# Designing a minibinder against a CHRD domain-containing protein

A lysine stands out on one strand of the target, a CHRD domain-containing protein from Nitrososphaerota. Its positive charge borders a site that also offers exposed backbone and hydrophobic side chains to a 92-residue minibinder.

Target sequence: MLSQACQAKLSPPVSTPATGIAKFNVNPNGNIAYEIDGKNIKGIIGAHISLQNGTDLAQVFNPYVEINGKPEIPTGQVNGQISKGVITVNDLSGPVSGKNVTDLITLMKNNSAYVVVRTQAHENGEIQGVITPSNASAKQPI

Starting binder: PDLEDLYEAVELAEREGGVVPLEMEASADERTLTVLFASLRSPATITTEFELDDKKLTITVETSDGKTNVRRMAPNYGGSGLFFLEAIAAVQ

Backbone model:
């Protein structure tokens, strides 16, 4: 079976101790499973797949939580999994809004798409990296 | 999170949260998990319902003596185990 895996190694464009990695796999149904892990990162306000110019293509993390009906945004330091999910057509935005997930996959495989993790301290991105085809073996989650 | 993540959250609560799962039932569509816990820190029992849909995970924690803690998170939130552990702690 041919691999449809991609990854992005996330590092700061600015001086911070934060690092991360994002992994992507194309499911049998054509959607994109993903996992984003981070180290030494705090105050996360979101994560997206974006073009180099900062235009968002898909959201891959919304930090929204509620405790007893009260909205919270976690401010603590993360050393571990930031997010895990699946990108479908409903998650596409910007230039790929209303298109197919395959259009996003093409950008990811052509090194035209980046993962950006944004924080309160760095709203334009604390860590980011270009998405490339992965050298790791692909495993399709059921 | 998915059902496997919820089972991992229950395991974390057992390891670190001072509770013992007594009964556990997942719905046929795997969108609901209900767990009854005994507490090692209180005589009250703790009932938890995880409800997963396309928009959110809802965690409802209730004790036999009337305490509650309700938490919701985005379906792609990666910290569900720790978030649940905090809910368990809040009612003990």
């Amino acid at each position: 079976m041919l691999s449809q895996a991609c990854q992005a190694k996330l590092s700061p464009p600015v001086s911070t101790p934060a690092t991360g990695i994002a992994k992507f796999n194309v499911n049998p149904n054509g959607n994109i499973a993903y996992e984003i892990d981070g180290k030494n990162i705090k105050g996360i306000i979101g994560a997206h797949i974006s073009l180099q110019n900062g235009t968002d293509l898909a959201q891959v993390f919304n930090p929204y939580v509620e405790i007893n009906g009260k909205p919270e945004i976690p401010t603590g330091q993360v050393n571990g999994q930031i997010s895990k999910g699946v990108i479908t057509v409903n998650d596409l935005s910007g230039p790929v809004s209303g298109k197919n997930v395959t259009d996003l996959i093409t950008l990811m495989k052509n090194n035209s798409a980046y993962v950006v993790v944004r924080t309160q301290a760095h709203e334009n991105g604390e860590i980011q990296g270009v998405i490339t085809p992965s050298n790791a073996s692909a495993k399709q989650p059921i | 999170p998915d059902l496997e993540d919820l089972y991992e959250a229950v395991e974390l609560a057992e390891r670190e949260g001072g509770v013992v799962p007594l009964e556990m039932e997942a719905s046929a569509d795997e969108r609901t998990l209900t767990v009854l816990f005994a507490s090692l820190r209180s005589p009250a029992t703790i009932t938890t319902e995880f409800e997963l849909d396309d928009k959110k995970l809802t965690i409802t924690v209730e004790t036999s003596d009337g305490k509650t803690n309700v938490r919701r998170m985005a379906p792609n939130y990666g910290g569900s185990g720790l978030f649940f552990l905090e809910a368990i702690a809040a009612v003990q």

All structures here are computed, and each effect on binding is inferred from those models, not measured.

At the start, the lysine, Lys84, forms a salt bridge with Asp5 in the binder's first helix. The binder's fifth strand pairs with the target's backbone at Glu66 and Asn68, and the following loop reaches across to Ile82 and Lys84. Each trial edits the parent, meaning the best design so far.

## The fifth strand

Trial 1, N69S, is predicted to impair binding. The binder's Asn69 grazes the target's Ile67 and Asn68, whereas the shorter serine brushes only Asn68. Such faint contacts explain little.

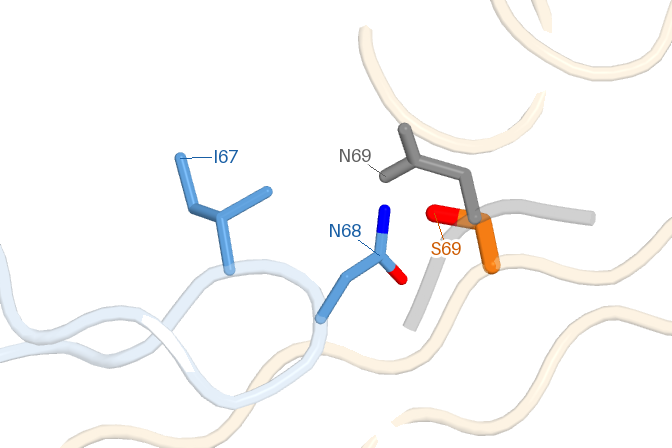
N69S beside the target's Ile67 and Asn68, with the old side chain gray, the new one orange and target residues blue. Only one of the repeated predictions is pictured each time, with dashes for its possible hydrogen bonds; the text goes by what most predictions agree on, which may be fewer bonds.

Trial 2 makes A74I and is predicted to destabilize the complex. The binder's alanine lightly touches the target's Asn62 and Tyr64, while isoleucine rests against Tyr64. Branched hydrophobic bulk may suit this partly polar loop poorly, despite the closer contact.

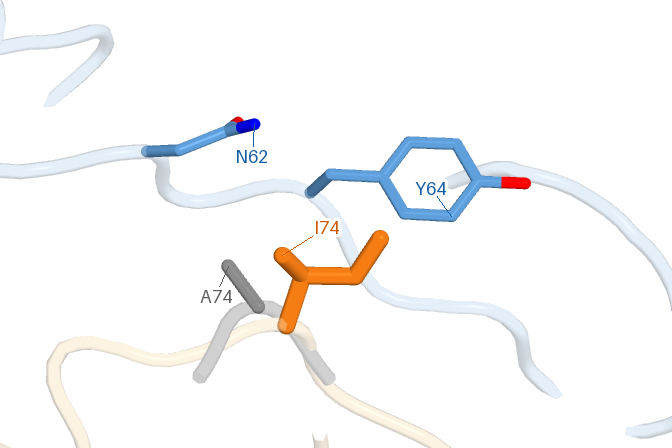
A74I with the target's Asn62 and Tyr64.

## The loop and the contacts around it

In trial 3, N76F with F83D is predicted to diminish binding sharply, and the variant cannot be placed reliably. In the parent's loop, Asn76 hydrogen-bonds to the target's Tyr34 and the backbone of Val60 and Lys84. Phenylalanine has no polar side-chain group to offer. Meanwhile, aspartate puts a charge where Phe83, in the binder's second helix, meets the target's Val65 and Ile67. Either edit could be responsible.

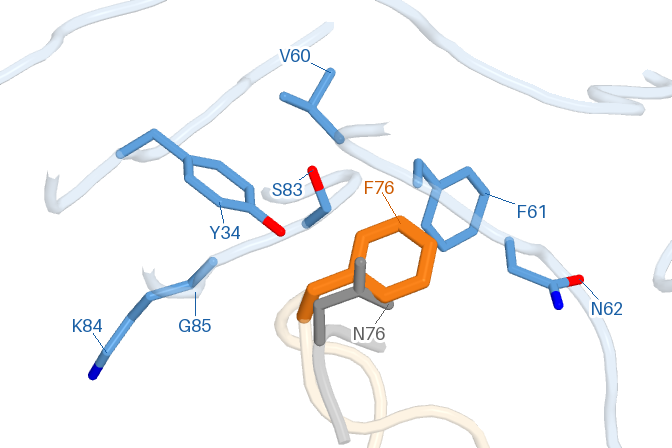
N76F laid onto the parent's pose, near the target's Tyr34, Val60 and Lys84.

Trial 4 pairs T68Y with R71W and is predicted to impair binding severely, leaving the pose uncertain. On the parent's fifth strand, Thr68 skims the target's Asn68, and Arg71 lies against its Ile67. The large rings may crowd the paired strands.

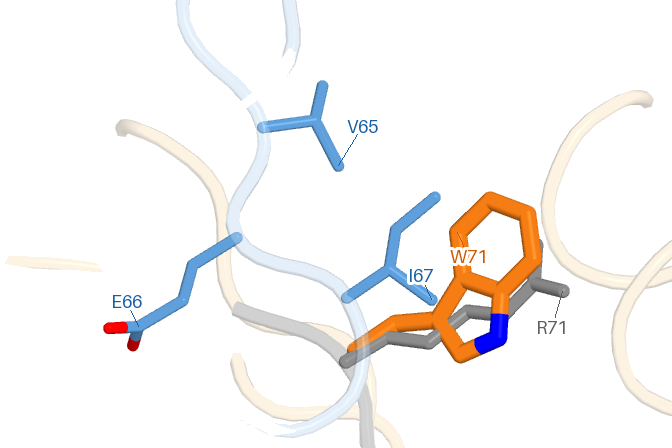
R71W with the target's Val65, Glu66 and Ile67.

D5Q, in trial 5, is predicted to destabilize the complex greatly, with no dependable pose. Glutamine remains polar but lacks the charge that draws the binder's Asp5 to the target's Lys84. Because the edit stands alone, it suggests that this salt bridge helps anchor the binder.

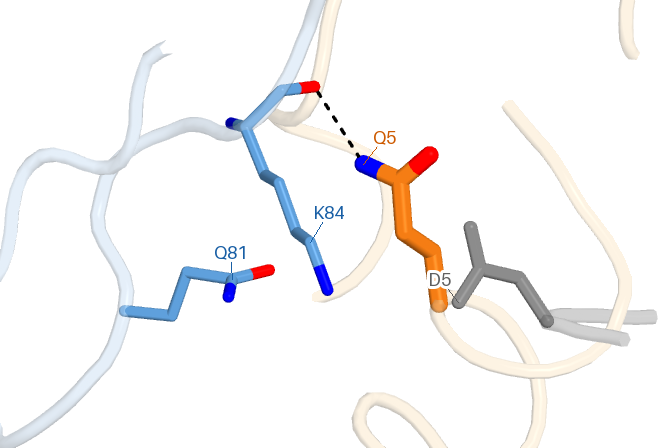
D5Q with the target's Gln81 and Lys84.

Trial 6 combines R71E and Y77D, which together are predicted to diminish binding drastically. The model settles on no clear arrangement. The parent's Tyr77 covers the target's Phe61, Val65 and Pro74, a hydrophobic patch where aspartate would be costly to bury. Glutamate at binder position 71 might also be repelled by the target's Glu66.

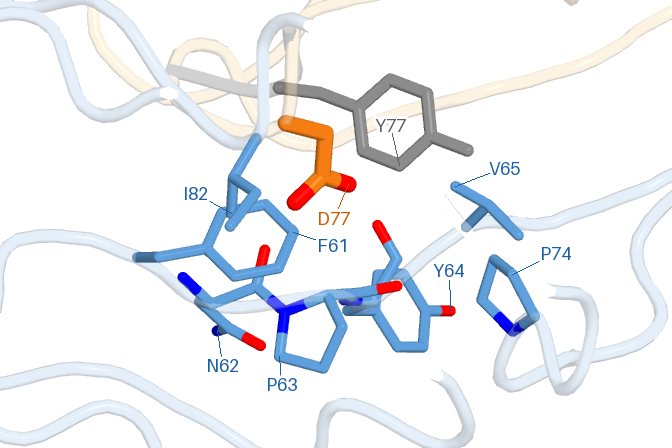
Y77D superimposed on the parent's pose, near the target's Phe61, Val65 and Pro74.

Trial 7, G78Q, is predicted to impair binding heavily, and its placement is doubtful. The binder's Gly78 makes a backbone hydrogen bond with the target's Ile82. That close approach may require glycine's small size or its unusual backbone freedom.

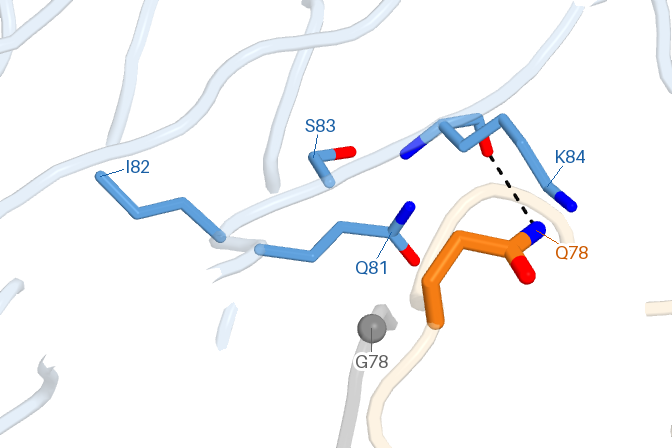
G78Q with the target's Gln81, Ile82, Ser83 and Lys84.

In trial 8, R72K and G78L are predicted to destabilize the complex severely, without a trustworthy pose. The parent's Arg72 meets the target's Glu66 through backbone pairing, packing and a salt bridge. Lysine keeps the charge, so the loss of Gly78 is the likelier cause, though the edits are not separated.

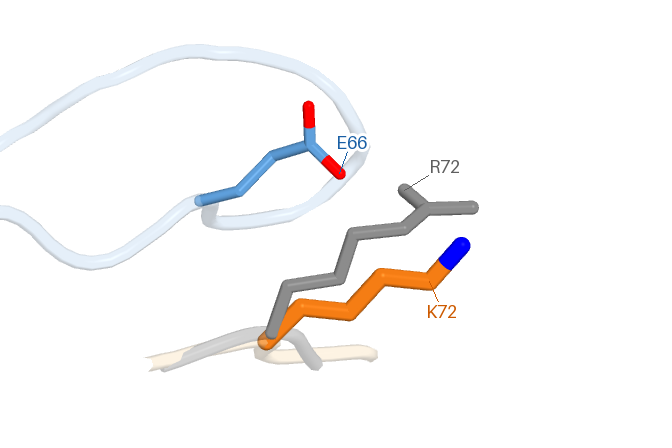
R72K with the target's Glu66.

Trial 9 introduces R72M and Y77M and is predicted to diminish binding. The binder's Met72 gives up the target's Glu66 for Val65, and Met77 retains only Phe61 from the hydrophobic patch. The pose shifts: binder Asn69 replaces Val70 in bonding to target Asn68, while binder Arg71 leaves Ile67 to pair with Glu66. The original side chains may help hold the strands in register.

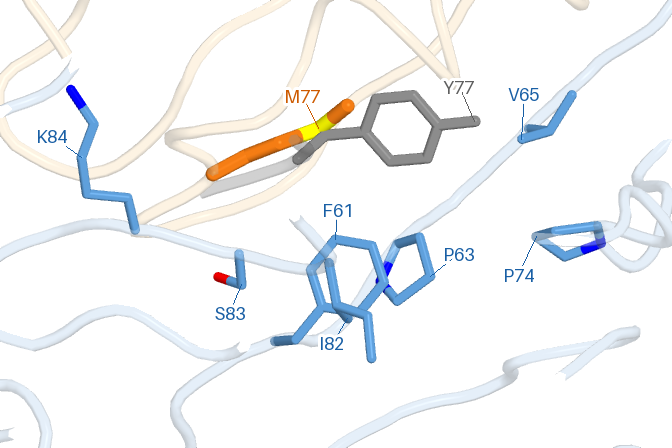
Y77M with the target's Phe61, Val65 and Pro74.

Trial 10, A74N with P75S, is predicted to improve binding. The binder's Asn74 hydrogen-bonds to the backbone of the target's Asn62, which alanine only grazed. Ser75, like the proline before it, just brushes the target's Lys84, but the binder's Asn76 gains a backbone hydrogen bond to the target's Ser83. The new amide could help, as could a loop freed from proline's constraint. Both edits pass into the new parent.

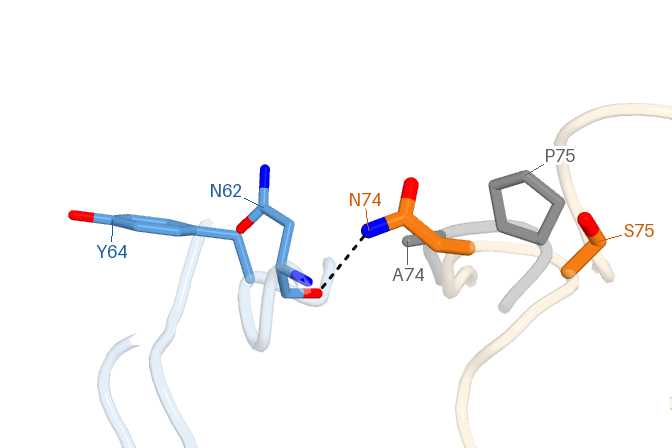
A74N and P75S with the target's Asn62 and Tyr64.

## The helices and the neighboring strand

Trial 11 makes E4K and M73Q, a pair predicted to impair binding greatly. Neither glutamate nor lysine at binder position 4 keeps a steady contact, and both methionine and glutamine at 73 only skim the target's Val65. The contacts leave this loss unexplained.

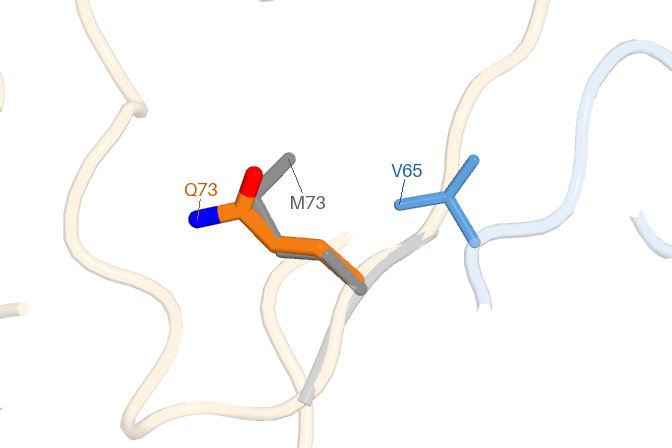
M73Q with the target's Val65.

Together, D5W and G78S in trial 12 are predicted to destabilize the complex markedly, and no reliable pose emerges. Tryptophan cannot form the salt bridge with the target's Lys84, and serine adds a side chain where the binder's backbone meets the target's Ile82. Both positions have already proved sensitive alone, so this trial cannot show whether serine itself fits.

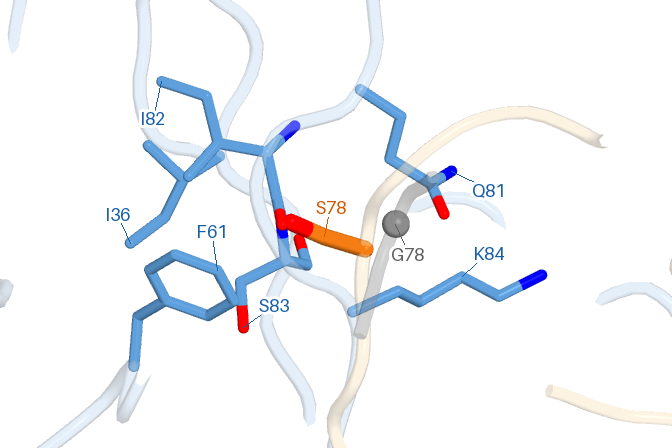
G78S laid onto the parent's pose, near the target's Phe61, Ile82 and Lys84.

Trial 13, E4I with R71L, is predicted to diminish binding substantially. Binder position 4 still has no lasting contact. Leucine loses Arg71's packing against the target's Ile67 and merely grazes Glu66. New contacts, a hydrogen bond from binder Asn69 to target Asn68 and packing of binder Phe83 against target Pro74, do not compensate. Arginine's reach may matter, as may the negative charge removed from the first helix.

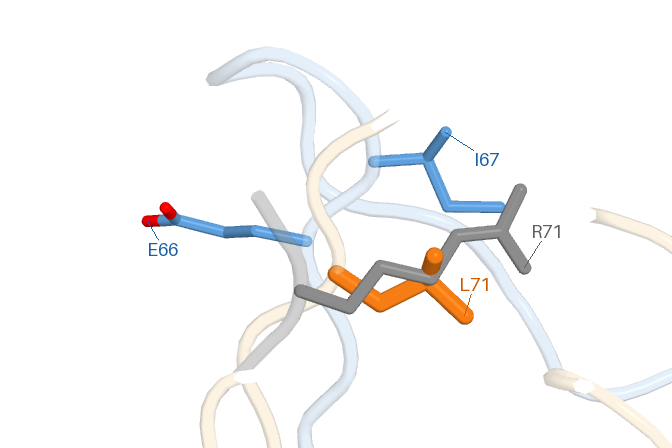
R71L with the target's Glu66 and Ile67.

For trial 14, D2Q and F83Y are predicted to impair binding strongly. Near the binder's N-terminus, Gln2 keeps aspartate's contact with the target's Pro141 and adds Ile142. The binder's Tyr83 keeps the target's Val65 but trades Ile67 for Pro74. The lost charge or the larger ring could be at fault, but the contacts do not settle which.

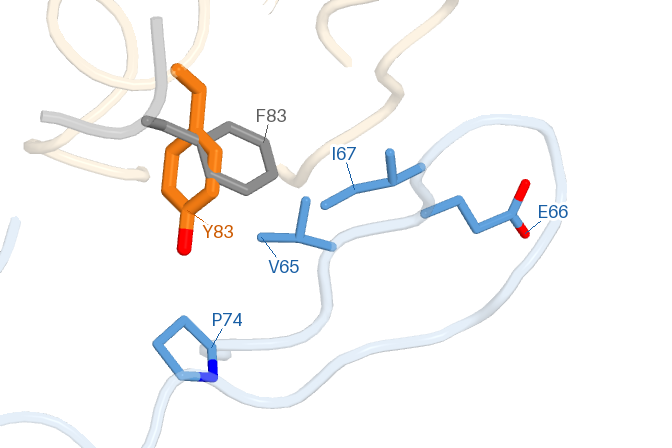
F83Y with the target's Val65, Ile67 and Pro74.

Trial 15, E11R, is predicted to leave binding about the same. Neither side chain at this position in the binder's first helix steadily touches the target, which probably explains why reversing the charge matters so little. The parent keeps Glu11.

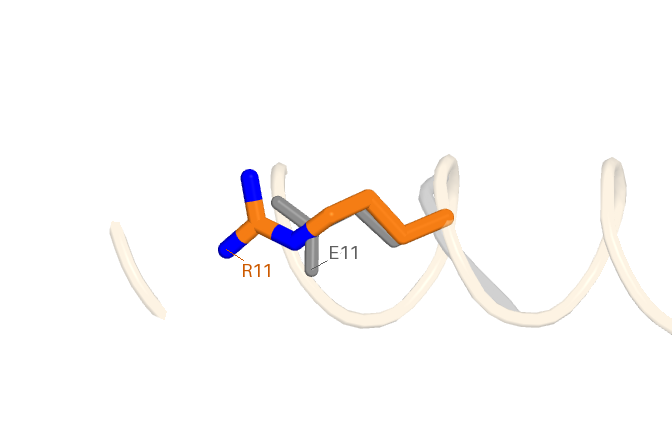
E11R, with no target residue close enough to be drawn.

Trial 16, F83Q, is predicted to stabilize the complex. The binder's Gln83 stays against the target's Val65 but loses Ile67, and binder Asn74 loses its hydrogen bond to target Asn62. These losses do not explain the gain. Perhaps a flexible, neutral side chain fits here more easily than a ring or a charge. Gln83 is carried forward.

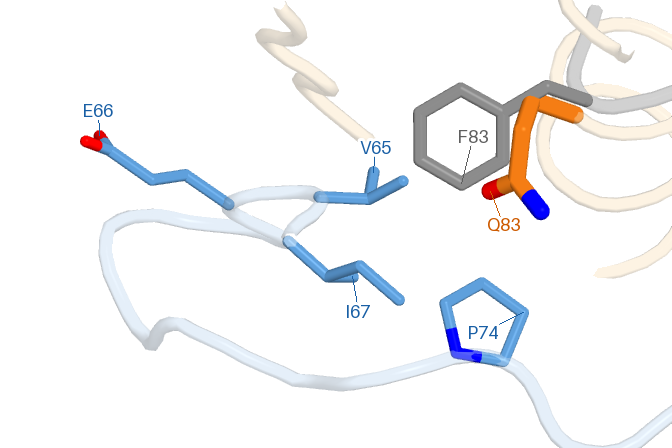
F83Q with the target's Val65, Ile67 and Pro74.

In trial 17, V70T with G79P is predicted to boost binding. The binder's Thr70 preserves valine's backbone bonding to the target's Asn68. Where Gly79 only brushed the target's Gln81, Pro79 nestles against its Val78 and Ile82. Proline may add hydrophobic contact while stiffening the loop, although threonine's share is untested. Both edits are kept.

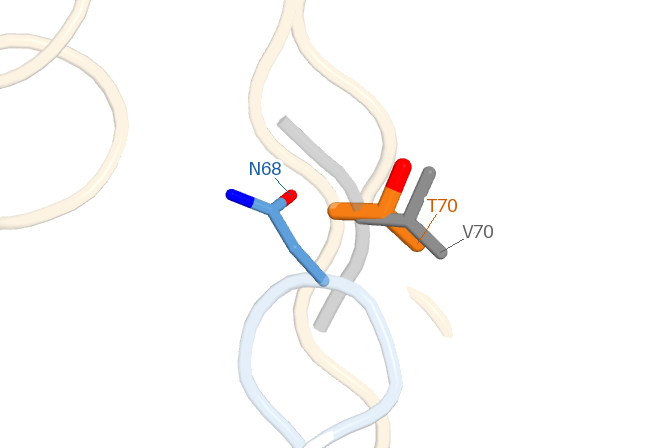
V70T with the target's Asn68.

## The assembled interface

The best design comes from trial 17 and carries V70T, A74N, P75S, G79P and F83Q.

Final binder: PDLEDLYEAVELAEREGGVVPLEMEASADERTLTVLFASLRSPATITTEFELDDKKLTITVETSDGKTNTRRMNSNYGPSGLQFLEAIAAVQ

It is predicted to bind far better than the starting design, and its interface is modelled with confidence. The binder's Asp2 now joins Asp5 in salt-bridging to the target's Lys84. Binder Arg72 keeps its backbone pairing with target Glu66, though no longer the salt bridge.

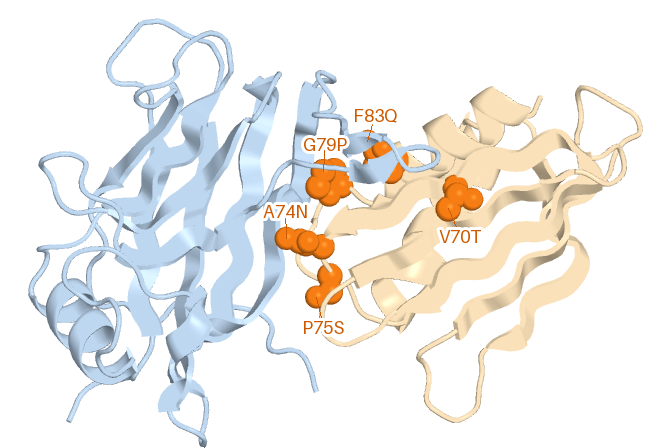
The whole final complex, with the target pale blue, the binder pale orange and side chains that differ from the start as orange spheres.

## What the target wants from a binder

The predictions favor negative charge facing the target's Lys84, especially aspartate at binder position 5, and glycine at 78, where the binder's backbone meets the target's Ile82. Single edits to glutamine at either position are predicted to impair binding severely.

They also favor a strand paired with the target's Glu66 and Asn68 through binder positions 72 and 70, with Arg71 lying along the target's Ile67. In the binder's loop, Asn76 supplies an amide for the target's Tyr34, Tyr77 a ring for Phe61, Pro63 and Val65, and Pro79 a compact hydrophobic surface for Val78 and Ile82. These preferences rest on paired edits and are less certain.

At the margins, the models favor neutral, polar side chains: glutamine at binder position 83 and asparagine at 74, the latter tested only with Ser75. They weigh against isoleucine at 74, serine at 69, added bulk at 78 and, more tentatively, charge against the target's hydrophobic patch or loss of the binder's acidic residues at 2 and 4.